Client: Which surface does this nanobody cover? Its target is a DUF4248 domain-containing protein from Bacteroidaceae, possibly just one domain of it.

Target: MFDGLPEKGYICIKTKRTYMENFQIRSYGKSELALCYSPDITESAARRKLMRWIDRKPGLMGAMRAAGYNELSHTFLPLEVKLIVEALGEP

Starting binder: DVQLVESGGGLVQPGGSLRLSCAASGFTSGIFFSGWFRQAPGKEREFIGAIFRSDGEAYYAVSEKGRFTISRDNSKNTLYLQMNSLRPEDTAVYYCAAFVSVTVGGDDGFEGYWGQGTLVTVSS

The two are predicted to dock like this:
Amino acid sequence: MFDGLPEKGYICIKTKRTYMENFQIRSYGKSELALCYSPDITESAARRKLMRWIDRKPGLMGAMRAAGYNELSHTFLPLEVKLIVEALGEP
Amino acid sequence: DVQLVESGGGLVQPGGSLRLSCAASGFTSGIFFSGWFRQAPGKEREFIGAIFRSDGEAYYAVSEKGRFTISRDNSKNTLYLQMNSLRPEDTAVYYCAAFVSVTVGGDDGFEGYWGQGTLVTVSS
């Protein structure tokens, strides 16, 4: 079940996603969520890639900031995760 | 092309309750989430909570203490904010907002629409 952890140590619950409603909306570390979207690259590359996708989605960062997004935080709050997956699709 | 009109604000005594309404019109089928914000005099606009169209799930600000409940009536395109146990510090202009799926420059995206606000005053 936990085989093949990324070098940086984050585990995404991908097997639950394959059953359509298994991705959980909860707080995620920013790198944790990023590795869910891009599990085969480094933690820092995954995080930059996810942030680029968020920035490129017109209006998404605006919605997150309206809801109090903290750029300096290491985590996404559940609402922020919900906004991201509604906009980008589940990982 | 979404218009939002808040109503239901007014003067209420501490400990009282009030229900705000936000009537949406225009391209309401494109709304993917909508919610409530407030702005007290001299303060930044504060997020209260939001509800998503996809599953009807509501999300509240971390600071929310369970006195407020967001709901919607899809048949009337109306979002509600039920406020209970009101306190003087809840005095603010309350805004609803809706975020709509749009195409911007050939890319899918979102656009935010805001109402004009409704004043809630909690005072003896």
């Amino acid at each position: 079940m936990f085989d093949g952890l990324p070098e940086k140590g984050y585990i995404c619950i991908k097997t639950k996603r394959t059953y359509m409603e298994n991705f959980q909306i909860r707080s995620y570390g920013k790198s944790e969520l990023a590795l869910c979207y891009s599990p085969d690259i480094t933690e820092s590359a995954a995080r930059r890639k996810l942030m680029r996708w968020i920035d490129r989605k017109p209006g998404l960062m605006g919605a997150m900031r309206a809801a109090g997004y903290n750029e300096l935080s290491h985590t996404f709050l559940p609402l922020e995760v919900k906004l991201i997956v509604e906009a980008l699709g589940e990982p | 092309d979404v218009q939002l009109v808040e109503s239901g604000g007014g003067l209420v005594q501490p400990g009282g309750s009030l229900r705000l309404s936000c009537a949406a019109s225009g391209f309401t089928s494109g709304i993917f989430f909508s919610g409530w914000f407030r702005q007290a005099p001299g303060k930044e606009r504060e997020f209260i909570g939001a509800i998503f169209r996809s599953d009807g799930e509501a999300y509240y600000a971390v600071s929310e203490k369970g006195r407020f409940t967001i709901s919607r009536d899809n048949s009337k395109n109306t979002l509600y904010l039920q406020m209970n146990s009101l306190r003087p510090e809840d005095t603010a202009v309350y805004y609803c907002a809706a975020f709509v799926s749009v195409t911007v420059g050939g890319d899918d995206g979102f656009e935010g629409y805001w109402g004009q606000g409704t004043l809630v005053t909690v005072s003896s």

Consultant: It covers a largely nonpolar patch formed by two helical stretches and nearby loops, with charges at its edges. All structures and outcomes here are computed predictions, not measurements. Numbering is sequential along each chain, with no antibody scheme.

In CDR2, binder Phe52 lies against target Leu79, Lys82, Leu83 and Glu86. CDR1 supplies Phe32 and Phe33, while CDR3 meets the target loop around Pro58. Framework Phe37 and Phe47 cover target Ala66 and Ala67, respectively.

Client: What does Phe33Met + Phe52Tyr + Ser54Tyr + Phe110Asn do to the binder?

Consultant: It brings a large predicted loss, so the start remains the incumbent, the best design so far. The variant cannot be placed reliably. Three nonpolar rings change along with the serine that hydrogen-bonds to target Glu86, so no single edit takes the blame.

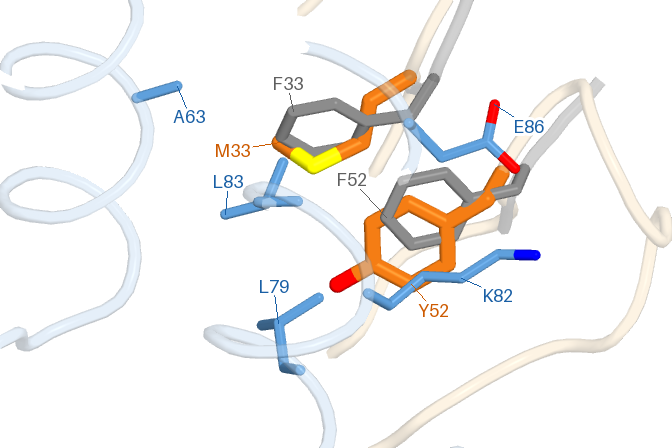
Phe52Tyr and Phe33Met are overlaid on the earlier pose near target Ala63, Leu79 and Leu83, with old side chains gray, new ones orange and target residues blue. These views use one predicted model apiece and draw its polar contacts as dashes; a bond that most other predictions lack is treated as absent in the text.

Client: How about Glu57Ser + Phe110Leu?

Consultant: That is a predicted gain, and both edits carry forward. In CDR3, binder Leu110 keeps the backbone hydrogen bond to target Pro58 and contact with Gly59 and Leu60, but gives up target Lys57 and Ala87. Binder Phe32 shifts from target Leu83 to Ala87. In CDR2, binder Ser57 grazes target Lys82, where glutamate has no lasting partner. The ring at 110 appears dispensable, though either edit could supply the gain.

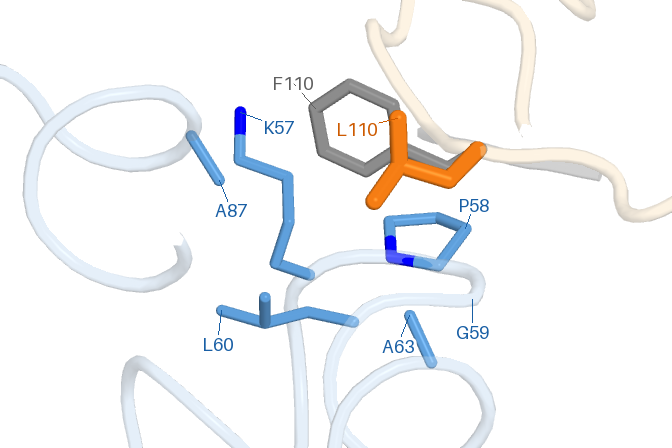
Phe110Leu is shown beside target Lys57, Pro58, Gly59 and Leu60.

Client: And Phe32Asn + Asp55Gln?

Consultant: This is expected to be a much weaker binder, and its position on the target is uncertain. Neutral glutamine cannot reproduce the salt bridge from binder Asp55 to target Lys82, and asparagine replaces a ring resting on target Glu86 and Ala87. Either could matter.

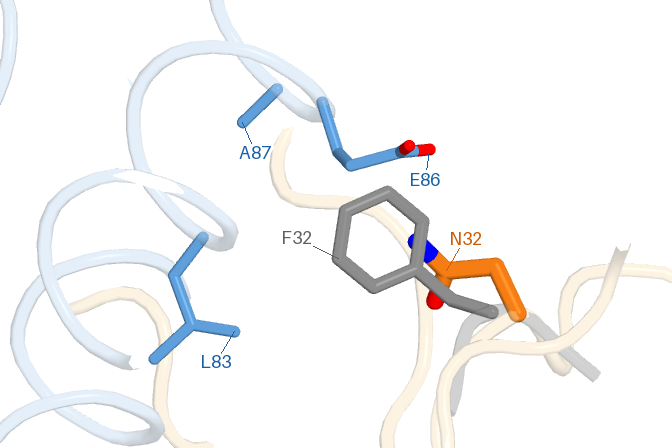
Phe32Asn is overlaid on the earlier pose near target Leu83, Glu86 and Ala87.

Client: What comes of Phe33Tyr + Ser54Thr + Tyr59Trp + Gly109Asp?

Consultant: A large predicted loss. Binder Trp59 keeps the tyrosine's partners, binder Thr54 still hydrogen-bonds to target Glu86, and binder Tyr33 bonds to the backbone of target Ala63. However, binder Asp55 now approaches target Glu86, a like charge, and binder Asp109 presses against target Pro58, which glycine only brushes. Repulsion or loop strain may outweigh the added bonding.

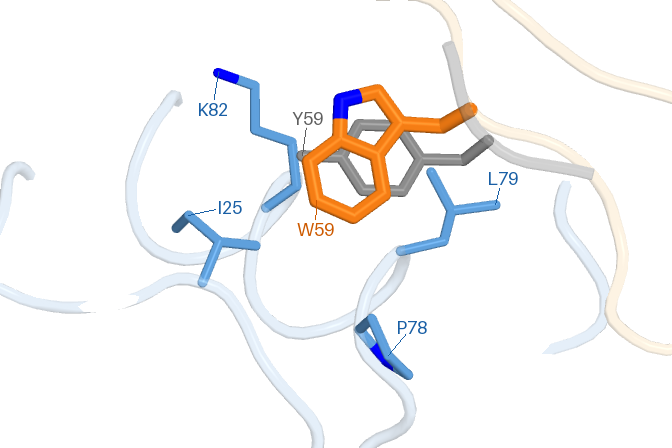
Tyr59Trp appears with target Ile25, Pro78, Leu79 and Lys82.

Client: How does Phe32Ser + Ser57Lys fare?

Consultant: It is expected to bind far more weakly. Neither new side chain holds on to the target, so the ring's contacts with target Glu86 and Ala87 vanish. Binder Phe33 also leaves target Ala63, and binder Leu110 leaves target Leu60, suggesting a wider shift that new contacts elsewhere do not repay.

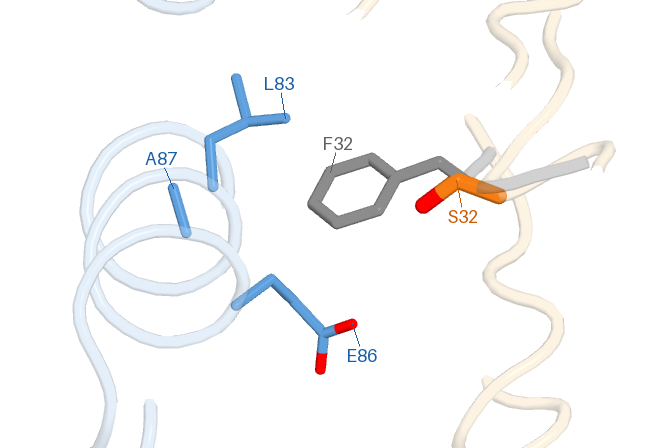
Phe32Ser is drawn near target Leu83, Glu86 and Ala87.

Client: What about Ser54Leu + Asp55Leu + Asp108Asn + Gly109Ser?

Consultant: The predicted loss is large, with no trustworthy arrangement of the complex. Leucine side chains can supply neither the hydrogen bond to target Glu86 nor the salt bridge to target Lys82. That is a plausible cause, though the CDR3 edits may contribute.

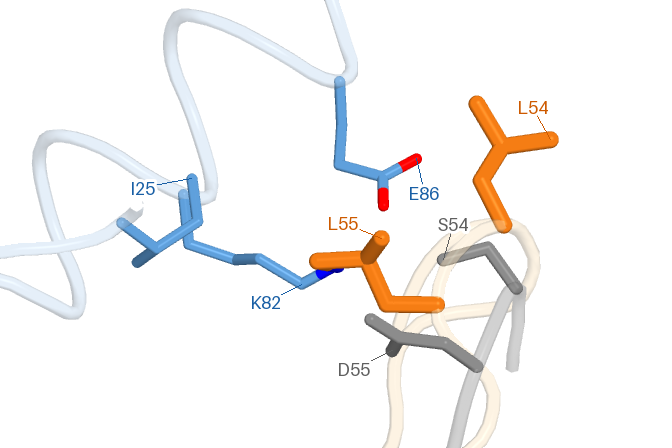
Asp55Leu and Ser54Leu are shown with target Ile25, Lys82 and Glu86.

Client: And Gly30Asn + Phe32Tyr + Arg53Trp + Leu110Trp?

Consultant: This variant is expected to be a weaker binder. Its Trp110 keeps the leucine's contacts and adds target Ala63, Leu83, Glu86 and Ala87, but binder Tyr32 only skims that glutamate. Binder positions 30 and 53 remain unengaged. Trp110 may be taking space from the ring at 32, so broader contact need not help.

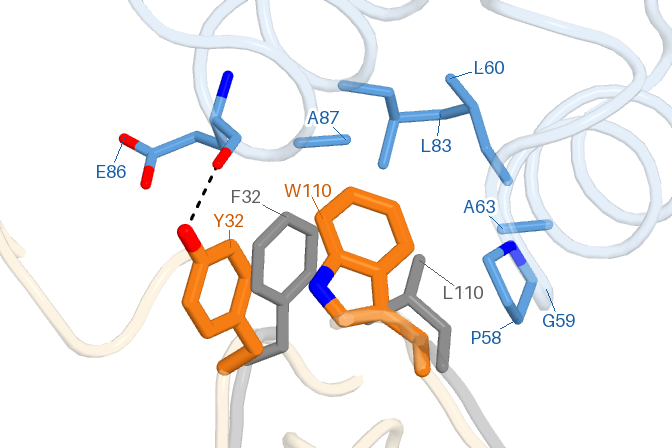
Leu110Trp and Phe32Tyr appear among target Pro58, Leu60, Leu83, Glu86 and Ala87.

Client: What happens with Phe32Met + Tyr59Arg?

Consultant: A large predicted loss, without a dependable pose. In the incumbent, Tyr59 covers target Ile25, Pro78, Leu79 and Lys82. Arginine would bring positive charge to a mostly nonpolar patch beside a lysine, probably a poor match, although the methionine's share is unknown.

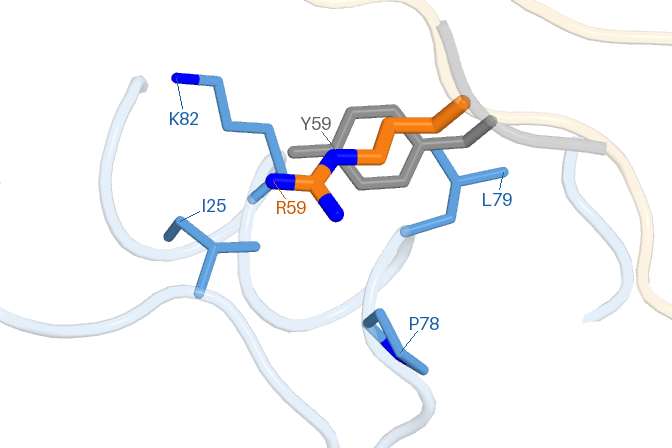
Tyr59Arg is drawn with target Ile25, Pro78, Leu79 and Lys82.

Client: How does Gly109Ala + Leu110Met compare?

Consultant: It gives a predicted loss. Methionine keeps the leucine's partners, and alanine settles against target Pro58, so the contacts offer little explanation. Glycine allows backbone angles that other residues resist, which this binder loop may need.

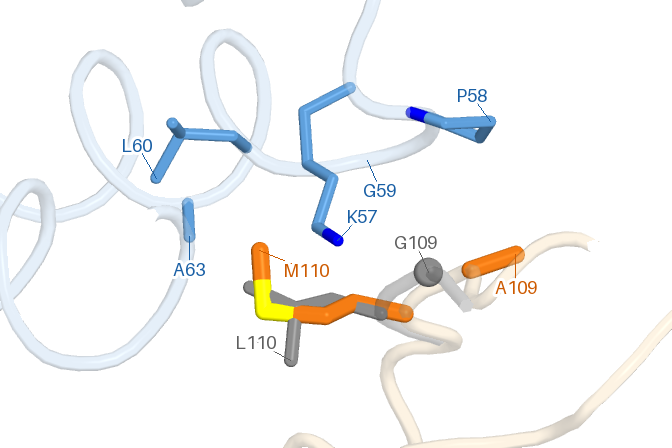
Leu110Met and Gly109Ala sit beside target Lys57, Pro58, Gly59 and Leu60.

Client: What of Ser57Gly + Gly109Glu?

Consultant: A much weaker binder is expected. Its Glu109 leans on target Pro58, while binder Phe32 loses target Ala87 and binder Tyr59 loses target Pro78. Binder Trp114 newly reaches target Ala66, hinting that the whole nanobody tilts.

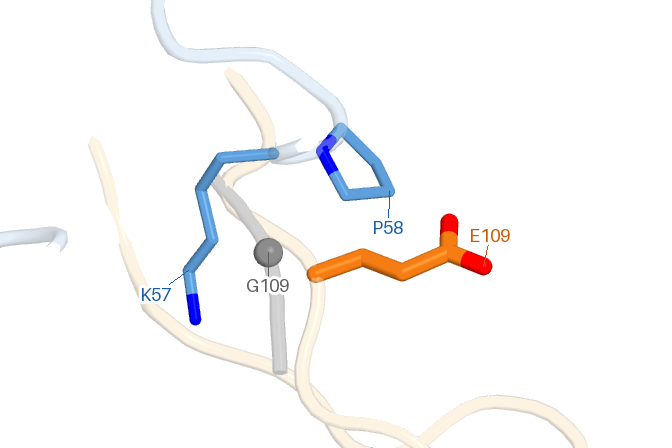
Gly109Glu is shown with target Lys57 and Pro58.

Client: And Gly109Met + Leu110Met?

Consultant: Here the predicted loss is large. Binder Met109 meets target Pro58, as alanine does. This variant differs from Gly109Ala + Leu110Met only at 109, so methionine looks the poorer choice there, perhaps because space is tight.

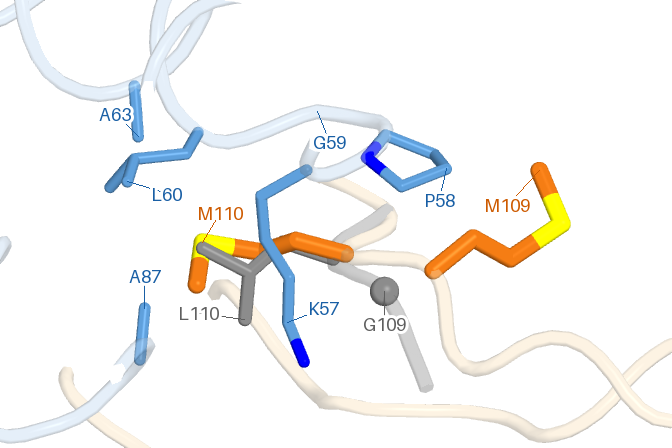
Leu110Met and Gly109Met appear beside target Pro58, Gly59 and Leu60.

Client: Where does Asp55Ser + Tyr59Phe + Gly109His + Leu110Ile land?

Consultant: At a large predicted loss. Binder Phe59 and Ile110 keep their predecessors' contacts, but serine forfeits the salt bridge to target Lys82, and histidine adds bulk against target Pro58. Binder Phe33, Phe37 and Phe47 each lose a target alanine, suggesting that the binding face is partly unseated.

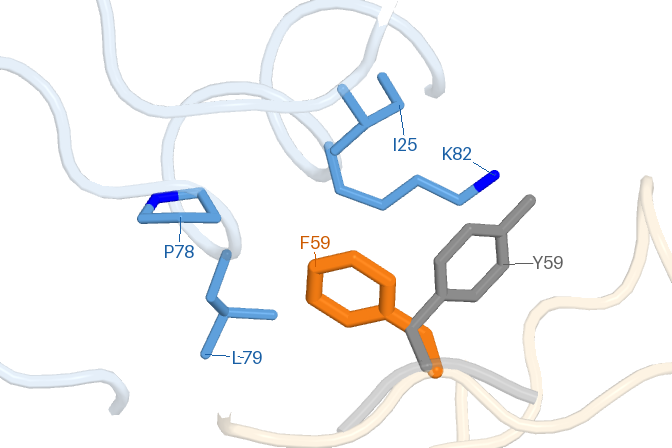
Tyr59Phe is shown near target Ile25, Pro78, Leu79 and Lys82, with the old binder overlaid on the new pose.

Client: What does Phe32Leu + Phe99Trp do?

Consultant: It is expected to be a stronger binder and becomes the incumbent. In CDR3, binder Trp99 spans target Ala63 and Ala66, where phenylalanine reaches only Ala63; small alanines plausibly leave room for a broad ring, though neither edit is isolated. Binder Leu32 has no persistent partner, and binder Phe33 leaves target Ala63, so those contacts seem expendable here.

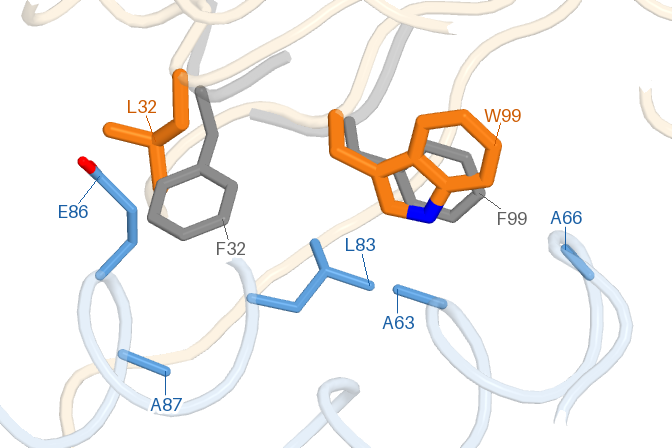
Phe99Trp and Phe32Leu are drawn with target Ala63, Ala66, Glu86 and Ala87.

Client: How about Ser101Arg + Thr103Pro?

Consultant: Predicted binding is essentially unchanged, and the incumbent stays. Binder Arg101 adds a salt bridge to target Glu86 and a hydrogen bond to its backbone, where serine makes neither. Binder position 103 stays uninvolved. The cost of shedding water and restraining arginine may cancel the benefit.

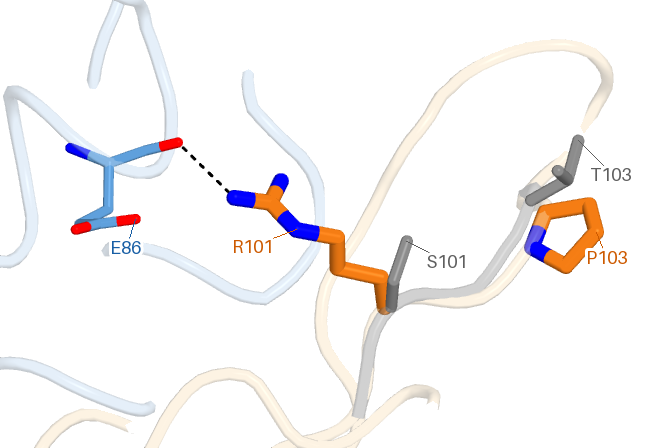
Ser101Arg and Thr103Pro appear with target Glu86.

Client: And Asp55Trp + Gly109Leu?

Consultant: That is a large predicted loss, and the binder finds no convincing placement. It removes the acid paired with target Lys82 and replaces the binder glycine beside target Pro58; both are plausible causes.

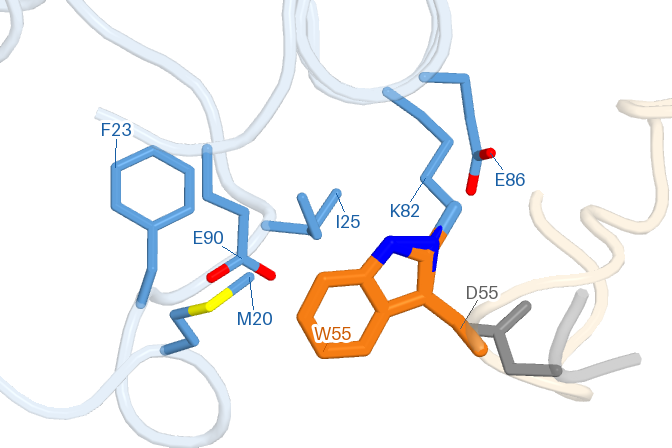
Asp55Trp is shown with target Phe23, Ile25, Lys82 and Glu86.

Client: What comes of Ser101Arg + Thr103Pro + Asp108Trp + Gly112Pro?

Consultant: A predicted gain, and all four edits enter the incumbent. Binder Asp108 only brushes target Lys57 and Pro58. Tryptophan lies against target Lys57 and Ala87 and makes a backbone hydrogen bond to that lysine, which also gains a salt bridge from binder Asp107. The other edited residues make no lasting contact. Trp108 may contribute, but it is not isolated, and binder Pro112 could help by stiffening CDR3.

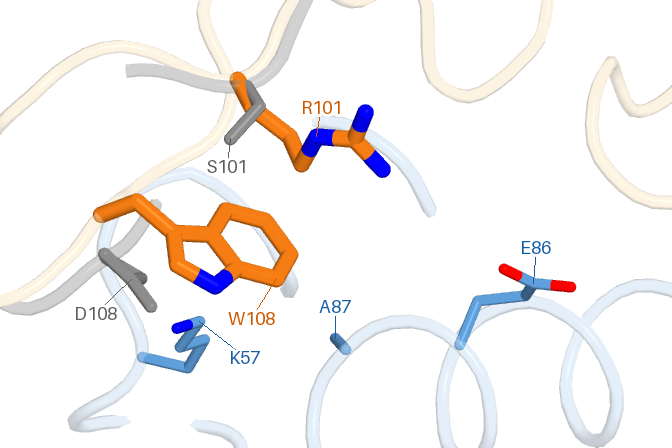
Asp108Trp and Ser101Arg are drawn with target Lys57, Glu86 and Ala87.

Client: How does Ser57Glu + Trp99Phe + Trp108Ser + Pro112Gly fare?

Consultant: It is expected to be a weaker binder. Its Phe99 misses target Ala66, and its Ser108 merely grazes target Lys57 and Pro58. Binder Arg101 pairs with target Glu86 again, without rescuing the variant. Lost tryptophan packing is a reasonable inference, though four positions change.

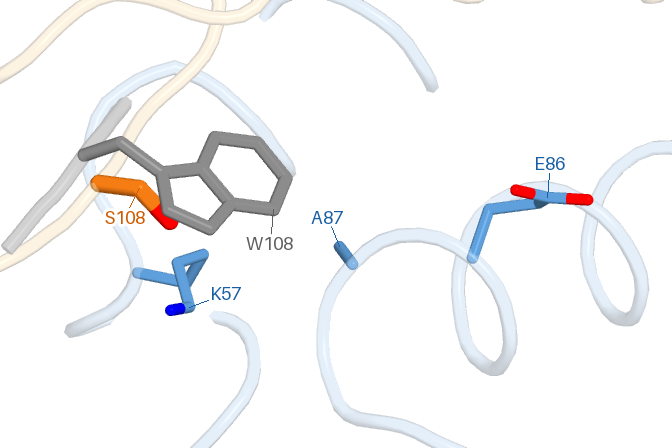
Trp108Ser appears with target Lys57, Glu86 and Ala87.

Client: And Trp99Phe + Trp108Asp?

Consultant: A predicted loss, so the incumbent stands. The same tryptophan contacts disappear, and binder Arg101 again pairs with target Glu86. Because binder Ser57 and Pro112 remain, this supports the two tryptophans jointly, without separating their shares.

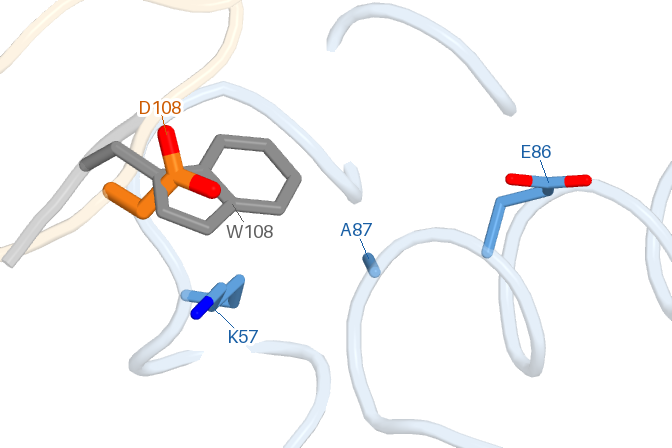
Trp108Asp is shown with target Lys57, Glu86 and Ala87.

Client: Which design comes out best overall?

Consultant: The one carrying Phe32Leu + Glu57Ser + Phe99Trp + Ser101Arg + Thr103Pro + Asp108Trp + Phe110Leu + Gly112Pro. It is expected to be a far stronger binder than the start, and its interface is modelled with confidence.

Final binder: DVQLVESGGGLVQPGGSLRLSCAASGFTSGILFSGWFRQAPGKEREFIGAIFRSDGSAYYAVSEKGRFTISRDNSKNTLYLQMNSLRPEDTAVYYCAAWVRVPVGGDWGLEPYWGQGTLVTVSS

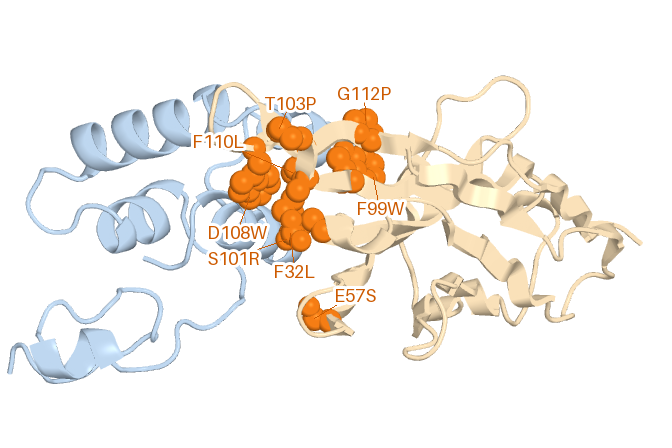
The whole final complex shows the target in pale blue and the binder in pale orange, with side chains that differ from the start as orange spheres.

Client: So what does this target want from a binder?

Consultant: The predictions favor an aromatic face over the target's helical alanines and leucines, supplied by binder Phe33, Phe37, Phe47, Phe52, Tyr59 and Trp99. At the edge, they favor a small hydroxyl at binder 54 for target Glu86 and an acid at binder 55 for target Lys82. Along the target loop, they favor binder Asp107 and Trp108 beside target Lys57, glycine at binder 109, and leucine at binder 110 with its backbone hydrogen-bonded to target Pro58.

They disfavor removing the acid at binder 55, adding any side chain tried at 109, or replacing binder Ser54 or Tyr59, although these edits always come with others. Extra contacts alone do not ensure a predicted gain; the favored design adds nonpolar coverage while keeping CDR2's polar pairings and that loop glycine.